# Side-chain requirements of a nanobody against an XRE family transcriptional regulator

The site considered here, on an XRE family transcriptional regulator from Actinomycetes, poses a mixed chemical problem. Its helical surface interleaves glutamates and arginines with leucines, and beside it runs a strand with backbone groups available for hydrogen bonding. A binder must cover the nonpolar surface while accommodating charges of both signs. All structures and outcomes below come from computation, and are plausible predictions that no measurement has confirmed.

Target sequence, possibly one domain of the protein: MSQDAPRRTRLAAARQARTDRPEVAAAYEQTRLRYELAETVRLRREELGWSQRQLAERAGMSQPGVARFEAGGTTPTLPLLERLAEALGLTLTVTLGSAQRRSA

Starting nanobody (VHH): DVQLVESGGGLVQPGGSLRLSCAASGRTFSIYTMGWFRQAPGKEREFIGAISWDGLVAYYALSEKGRFTISRDNSKNTLYLQMNSLRPEDTAVYYCAANTEKGILTDGSRAYWGQGTLVTVSS

Predicted structure:
Amino acid sequence: MSQDAPRRTRLAAARQARTDRPEVAAAYEQTRLRYELAETVRLRREELGWSQRQLAERAGMSQPGVARFEAGGTTPTLPLLERLAEALGLTLTVTLGSAQRRSA
Amino acid sequence: DVQLVESGGGLVQPGGSLRLSCAASGRTFSIYTMGWFRQAPGKEREFIGAISWDGLVAYYALSEKGRFTISRDNSKNTLYLQMNSLRPEDTAVYYCAANTEKGILTDGSRAYWGQGTLVTVSS
């Protein structure tokens, strides 16, 4: 039922990360944040009916830069996130100190 | 099946603050995004903001920047809306919403909804 091979692989990696290796936990959290930001931007762009090129023009980016960001391939700077969010009609907030701690 | 129950609404004087809660039950592990909407009398329901399942990313309608803060406590399966500097135009029924599929929550078309809690800001 819940046997998606990519999903099972991610669960196995998550279990390994819980062996209390801080550098592995930090890498997992960084990857998750990139994914969440990229997915939020992509889904909002698609809701508006925009191509990646149209978003790039609105946000002052190149189209390949938008594509890479949406694939989770870059860690954006705060100014870049602000430009993307504003182009999409949103305010984005990232909370690092109050996130659900993984040690729990 | 996800059930959402809002609480914390009531009568507040202008300039006051209020914290709304939304308790989630049922298949809470399947919730992707949670958020808040409101509907004033005679107006369309409007998006306030939403927050990701892990609480790391929140997004708000541009018009709501600064006065409202969304947070969630996954240990209690509860979503919060902190409202400050309330004004009479904030009078509305406030709704909690949750998506169980990947998707942004800005229009709420595929969301599970709570019953709503009434907030009245009256001088």
């Amino acid at each position: 039922m819940s046997q998606d091979a990519p999903r099972r692989t991610r669960l196995a990696a998550a279990r390994q990360a819980r062996t209390d290796r801080p550098e592995v936990a930090a890498a997992y959290e960084q990857t998750r944040l990139r994914y969440e930001l990229a997915e939020t931007v992509r889904l909002r762009r698609e809701e508006l009916g925009w191509s990646q090129r149209q978003l790039a023009e609105r946000a002052g980016m190149s189209q390949p830069g938008v594509a890479r960001f949406e694939a989770g391939g870059t860690t954006p700077t705060l100014p870049l996130l602000e430009r993307l969010a504003e182009a999409l009609g949103l305010t984005l907030t990232v909370t690092l100190g109050s996130a659900q701690r993984r040690s729990a | 099946d996800v059930q959402l129950v809002e609480s914390g609404g009531g009568l507040v004087q202008p300039g006051g603050s209020l914290r709304l809660s939304c308790a989630a039950s049922g298949r809470t592990f399947s919730i992707y995004t949670m958020g808040w909407f409101r509907q004033a009398p005679g107006k369309e329901r409007e998006f306030i903001g939403a927050i990701s399942w892990d609480g790391l990313v929140a997004y708000y309608a541009l018009s709501e920047k600064g006065r409202f803060t969304i947070s969630r406590d996954n240990s209690k399966n509860t979503l919060y809306l902190q409202m400050n500097s309330l004004r009479p135009e904030d009078t509305a029924v406030y709704y909690c919403a949750a998506n169980t599929e990947k998707g942004i929550l800005t229009d709420g078309s595929r969301a599970y909804w709570g019953q709503g809690t009434l907030v009245t800001v009256s001088s």

Numbering is sequential along each chain and follows no antibody scheme. Target residues are always marked as such; all others belong to the binder.

In the starting design, the backbones of L56, A58 and Y60 pair with target T95, T93 and T91. V57 rests against target L37, and Y59 against target T40, L90 and L92. K102 forms a salt bridge with target E39, while D54 and D107 lie near the like charges of target E36 and E47, respectively.

## Trial 1. Position 102

With K to R at position 102, predicted binding is essentially unchanged. This CDR3 residue keeps its salt bridge to target E39 but loses its packing there, suggesting that either cation serves. The starting design remains the best design so far.

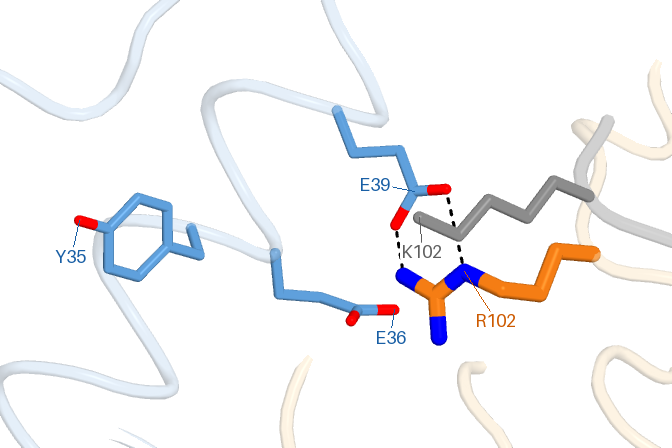
K to R at position 102 (old side chain gray, new orange), with target Y35, E36 and E39 in blue. The close-ups each come from a single predicted structure, whose polar contacts are dashed; some don't hold up in repeat predictions, and the text doesn't count them.

## Trial 2. Position 107

D to K at position 107 is predicted to be damaging. Reversing this CDR3 charge might seem to suit nearby target E47, yet the variant cannot be placed reliably on the target, so no contacts explain the loss. D107 stays.

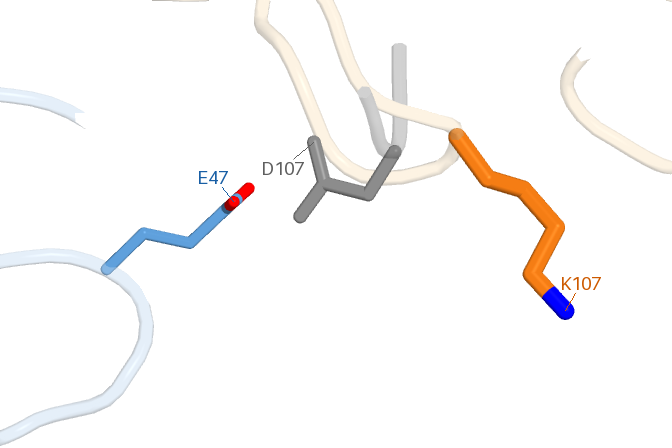
D to K at position 107, overlaid on the earlier pose beside target E47.

## Trial 3. Positions 54 and 102

D to S at position 54, with K to R at position 102, is expected to help greatly. In CDR2, a carboxylate close to target E36 gives way to a serine that hydrogen-bonds to it and lies against target R32. R102 keeps the bridge to target E39, although it approaches target R42. The binder shifts, bringing L56 onto target L33 and V57 onto target E36.

Since R102 alone makes little difference, the gain probably comes from S54, which replaces repulsion with a hydrogen bond. Both substitutions are carried forward.

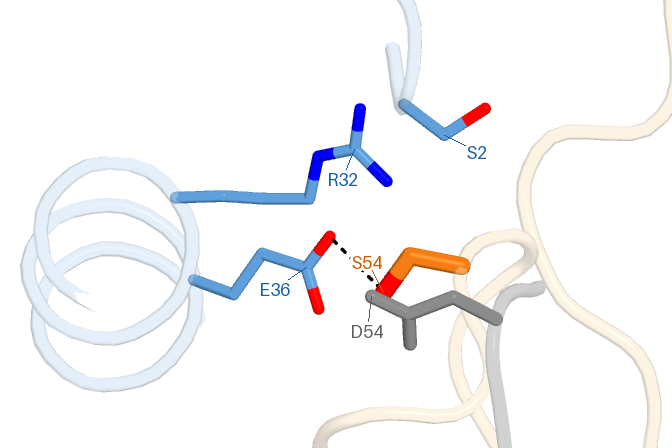
D to S at position 54, with target S2, R32 and E36.

## Trial 4. Position 58

A to V at position 58 is predicted to be severely damaging. Both residues make the same backbone hydrogen bond from CDR2 to target T93, so the contacts leave the result unexplained. A branched side chain may fit poorly beside the paired strands, and alanine is retained.

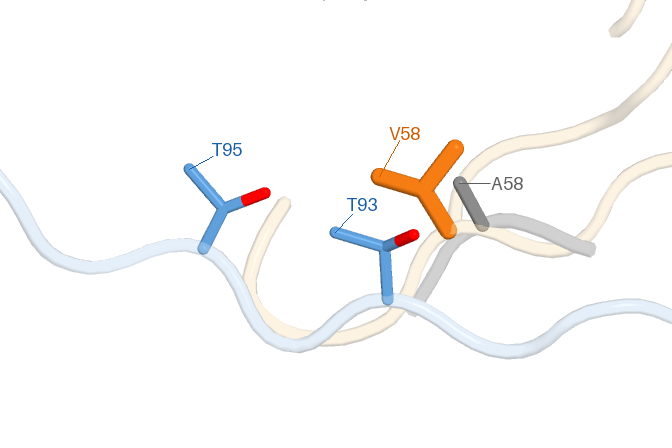
A to V at position 58, with target T93 and T95.

## Trial 5. Position 52

S to R at position 52 is predicted to be tolerated, without clear gain. The CDR2 serine hydrogen-bonds to target E36; arginine reaches that residue's backbone, bonds to target T40 and forms a salt bridge with target E39. However, L56 loses contact with target R32, and V57 with target E36, which may offset the additions. S52 is kept.

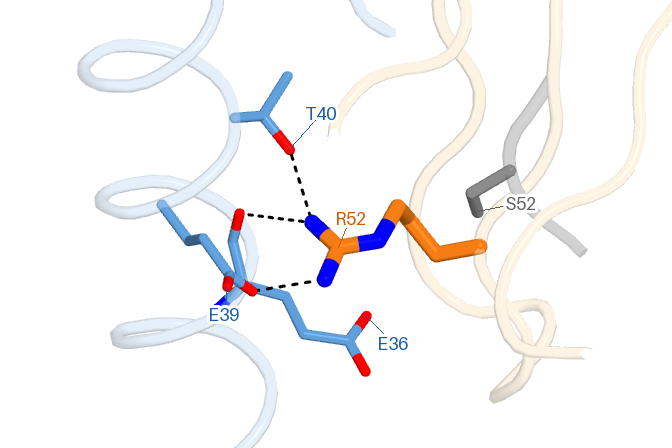
S to R at position 52, with target E36, E39 and T40.

## Trial 6. Positions 57 and 107

V to I at position 57, with D to L at position 107, sharply reduces predicted binding. Beforehand, V57 in CDR2 sits against target E36 and L37, and D107 lies near target E47. The variant has no dependable bound arrangement, and the loss cannot be assigned to either substitution. Neither is kept.

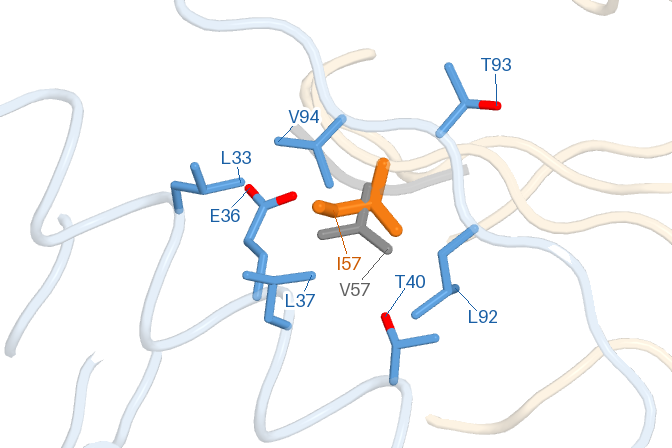
V to I at position 57, with target residues including E36, L37 and T40.

## Trial 7. Positions 53 and 59

W to N at position 53, with Y to V at position 59, is expected to hurt. Within CDR2, W53 has no stable partner in the best design so far, and asparagine only grazes target E36. V59 still meets target L90 and L92 but, unlike tyrosine, misses target T40.

The binder shifts: L105 and T106 gain packing, while Y32 and R102 lose their bonds to target E39. Losing the ring's reach is a plausible cause, though not an isolated one, and the pair is dropped.

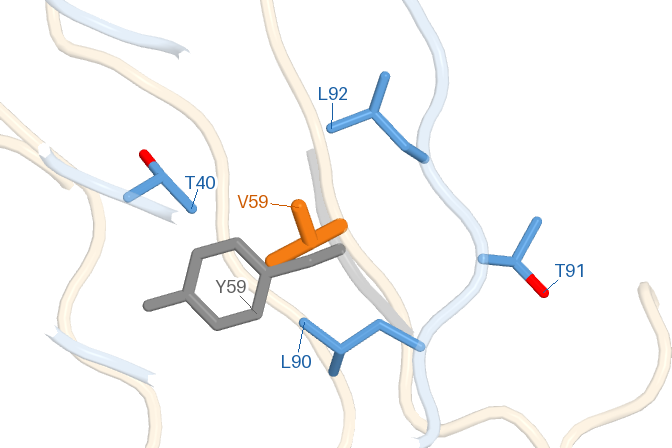
Y to V at position 59, with target T40, L90, T91 and L92.

## Trial 8. Position 53

W to K at position 53 is predicted to be advantageous. Lysine replaces a ring with no steady contact, but itself only brushes target E36. As the binder repositions, S52 settles against target E36, the S54 backbone bonds to it, and L105 replaces I104 against target E47. Y32 loses its hydrogen bond to target E39.

A positive charge may suit this acidic neighborhood even without a salt bridge. The variant becomes the best design so far.

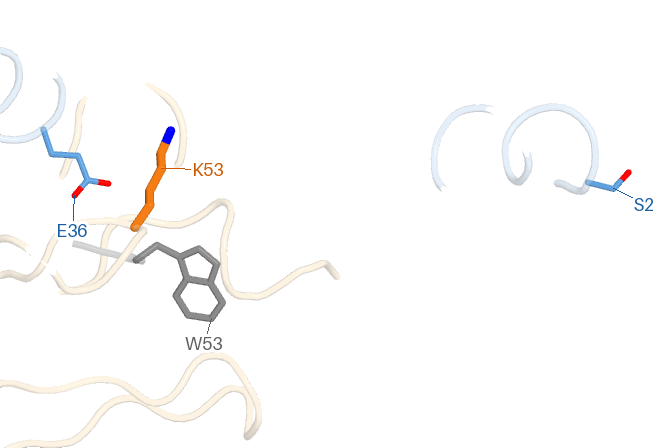
W to K at position 53, with target S2 and E36.

## Trial 9. Position 54

S to R at position 54 is expected to hurt badly. Arginine preserves the backbone hydrogen bond to target E36 but loses the side-chain one, and brings positive charge near target R15 and R32. With aspartate also inferior to serine, this position seems to favor a small, neutral donor between opposing charges. S54 stays.

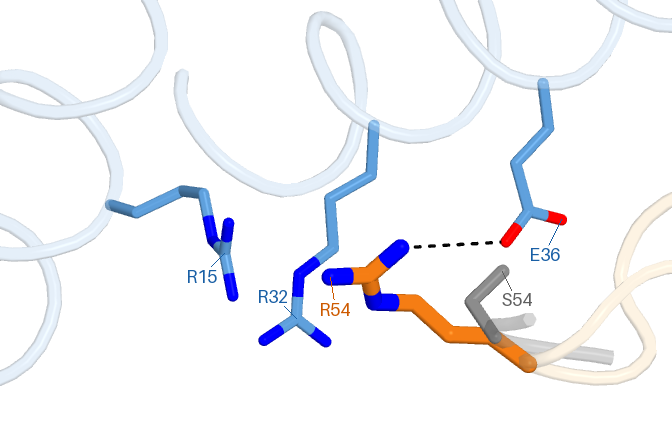
S to R at position 54, with target R15, R32 and E36.

## Trial 10. Position 107

With D to E at position 107, predicted binding is reduced. The longer acid escapes target E47 and forms a salt bridge with target R44, while I104 gains packing along the helix. However, target E47 loses its contact with L105 and its backbone hydrogen bond with T106. These may matter more than the new ion pair, and D107 is retained.

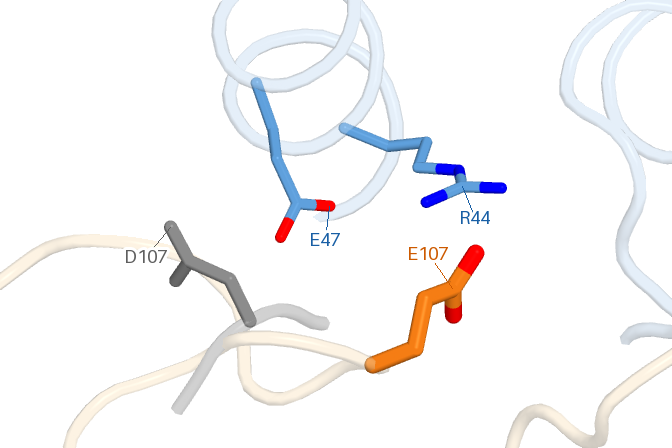
D to E at position 107, with target R44 and E47.

## Trial 11. Positions 55 and 102

G to L at position 55, with R to T at position 102, is predicted to be highly damaging. G55 and R102 make only glancing contact with target T95 and L43, respectively, and the variant's placement is uncertain. CDR2 may need glycine's backbone freedom, but the two effects cannot be separated. Both substitutions are discarded.

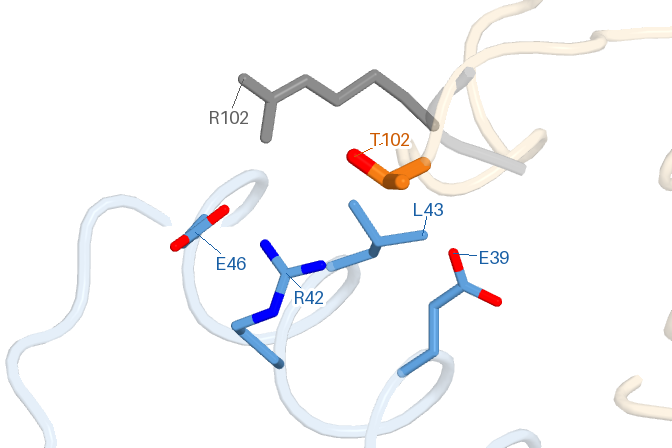
R to T at position 102, overlaid on the earlier pose with target E39, R42, L43 and E46.

## Trial 12. Position 56

L to M at position 56 leaves predicted binding about the same. Like leucine, methionine lies against target E29, R32 and L33 and pairs its backbone with target T95. A flexible nonpolar chain of similar size appears sufficient at this CDR2 position. L56 remains.

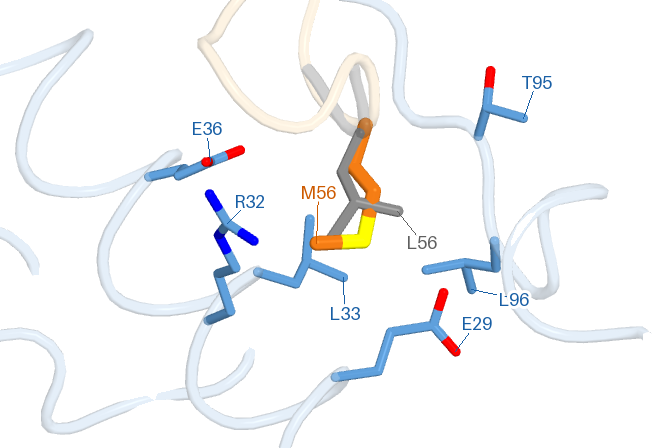
L to M at position 56, with target residues including E29, R32, L33 and T95.

## Trial 13. Positions 57 and 107

V to I at position 57, with D to P at position 107, is expected to hurt greatly. No reliable complex emerges to show the new contacts. Isoleucine could crowd target E36 and L37, where valine fits, and proline could distort CDR3 near target E47. Neither is tested alone or carried forward.

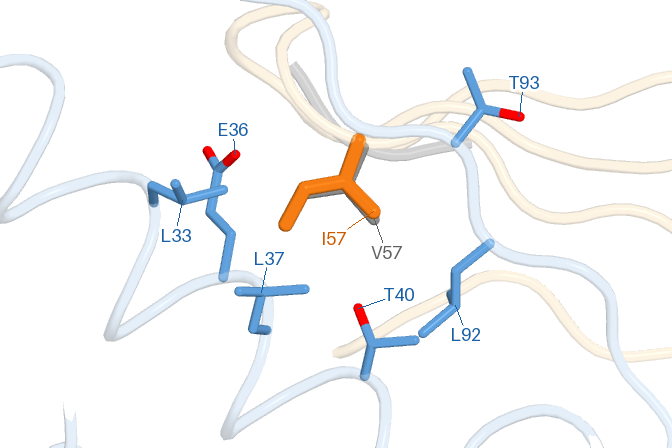
V to I at position 57, with target residues including L33, E36 and L37.

## Trial 14. Positions 59 and 106

With Y to N at position 59 and T to K at position 106, predicted binding is greatly reduced. The pair removes both the ring spanning target T40, L90 and L92 and the CDR3 threonine that hydrogen-bonds to target R44 and E47. Either loss could explain why the variant has no well-defined position. Y59 and T106 stay.

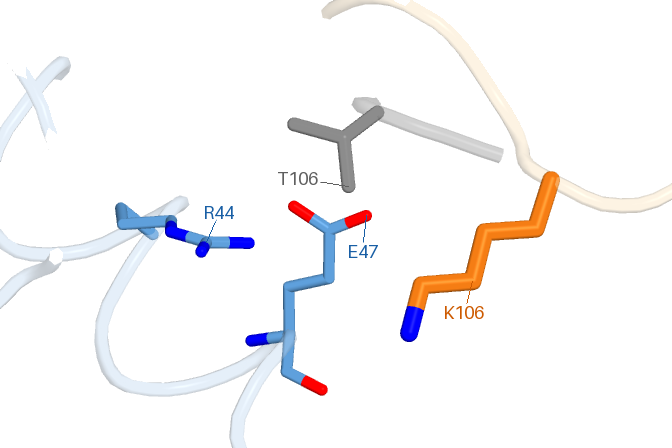
T to K at position 106, overlaid on the earlier pose with target R44 and E47.

## Trial 15. Positions 52 and 102

S to D at position 52, with R to K at position 102, is predicted to be very damaging. The new contacts are unresolved. R102 only skims target L43, and lysine serves equally well in trial 1, so suspicion falls on D52, which would put an acid where serine bonds to target E36. The pair is rejected.

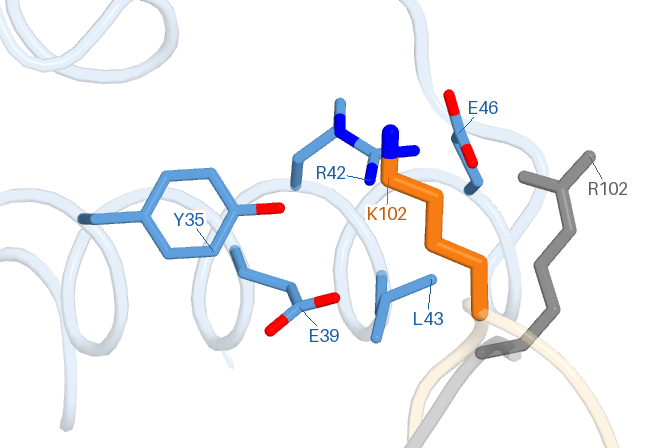
R to K at position 102, overlaid on the earlier pose near target E39, R42 and L43.

## Trial 16. Positions 57 and 107

V to N at position 57, with D to K at position 107, is expected to hurt severely. The model cannot position this variant with confidence. K107 is already unfavorable alone in the starting design, and a polar amide would probably suit target L37 less well than valine does. Neither is adopted.

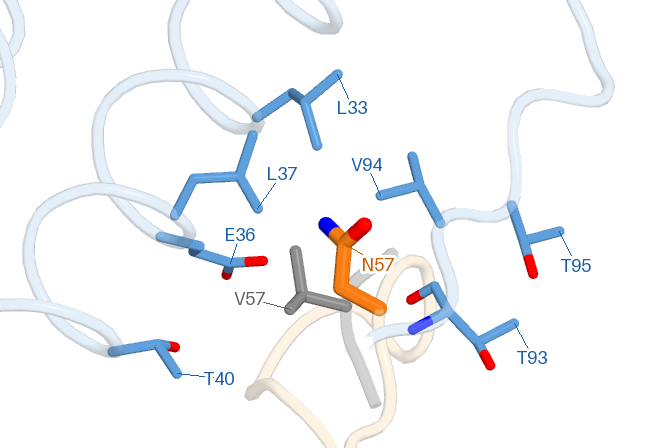
V to N at position 57, overlaid on the earlier pose near target L33, E36 and L37.

## Trial 17. Position 57

V to T at position 57 greatly reduces predicted binding. Threonine has nearly the shape of valine, with a hydroxyl replacing one methyl, yet gives no trustworthy bound structure. The likely cost is burying a polar group against target L37 and the aliphatic part of target E36. This single substitution shows the position to be sensitive by itself, and V57 stays.

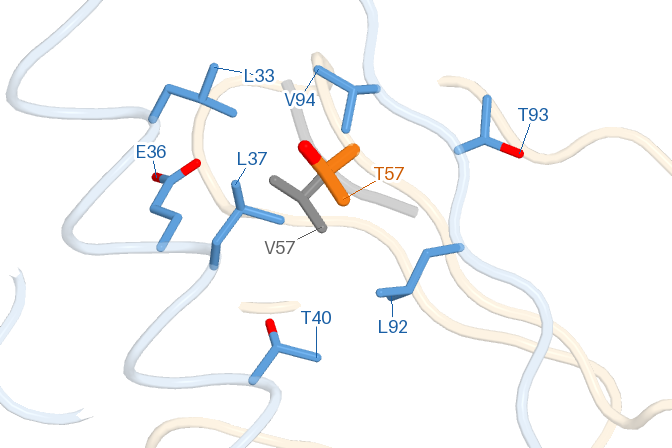
V to T at position 57, overlaid on the earlier pose near target E36, L37 and V94.

## Trial 18. Positions 103 and 107

G to Y at position 103, with D to R at position 107, is predicted to be strongly damaging. G103 lightly contacts target L43, and D107 neighbors target E47; their replacements cannot be located reliably. Added bulk or reversed charge could disturb CDR3, and both substitutions are set aside.

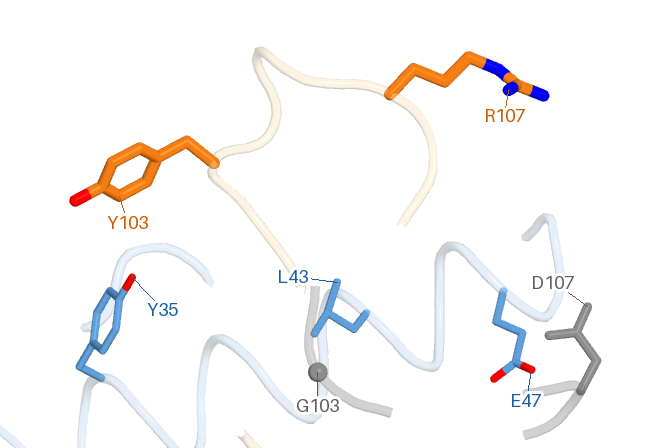
G to Y at position 103 and D to R at position 107, overlaid on the earlier pose with target Y35, L43 and E47.

## Trial 19. Positions 52 and 56

S to A at position 52, with L to I at position 56, is expected to hurt greatly. Alanine gives up the hydrogen bond to target E36. Isoleucine keeps its contacts with target L33 and T95 but no longer reaches target E29 or R32, and L105 leaves target E47. New contacts from Y60, L62 and I104 apparently fail to compensate. Either substitution could be responsible, and neither is kept.

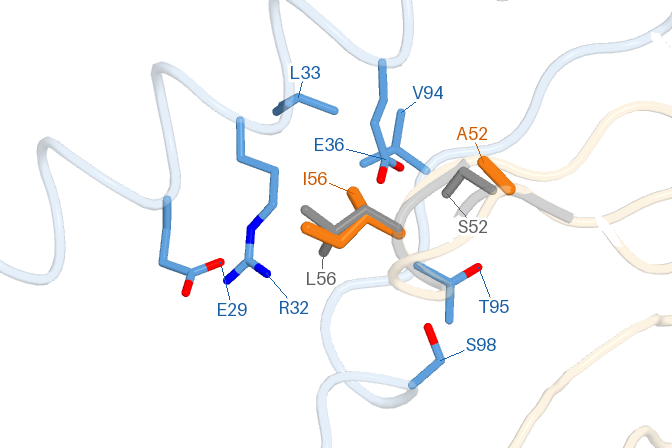
S to A at position 52 and L to I at position 56, with target residues including E29, R32, L33 and E36.

## What the predictions favor at this site

The best design overall is that of trial 8, which differs from the start by K53, S54 and R102. Its predicted binding is much improved, and its interface is modelled with moderate confidence.

Final sequence: DVQLVESGGGLVQPGGSLRLSCAASGRTFSIYTMGWFRQAPGKEREFIGAISKSGLVAYYALSEKGRFTISRDNSKNTLYLQMNSLRPEDTAVYYCAANTERGILTDGSRAYWGQGTLVTVSS

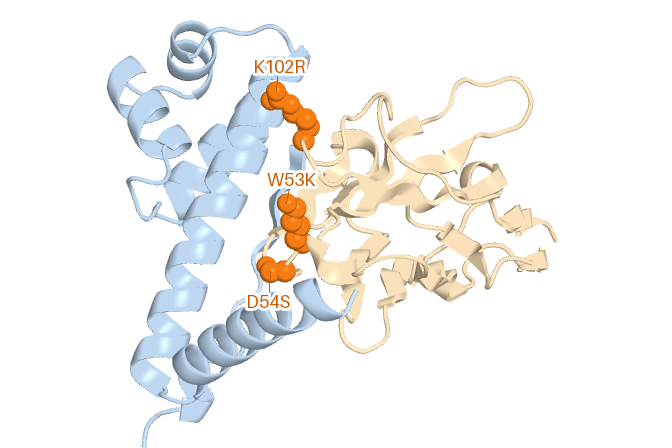
The final complex, with the target pale blue, the binder pale orange and side chains that differ from the start as orange spheres.

The predictions favor an interface built on backbone pairing from positions 56, 58 and 60 to the target strand. Around it they prefer leucine or methionine at 56, valine at 57 and a small alanine at 58, while Y59 spans helix and strand and L62 covers target G89 and L90. Near target E36, they favor a hydrogen-bond donor at 52, lysine at 53 and, above all, a neutral serine at 54. In CDR3, L105 and T106 engage target E47, position 102 accepts lysine or arginine, and no variant tried improves on aspartate at 107.

The changes to avoid are charge of either sign at 54, polarity at 57 and branching at 58. Replacing G55, Y59, G103 or T106 also looks risky, although that evidence comes only from paired substitutions. Apparent repulsion must be judged position by position, since relieving it is predicted to help at 54, whereas exchanging it for a salt bridge at 107 is expected to hurt.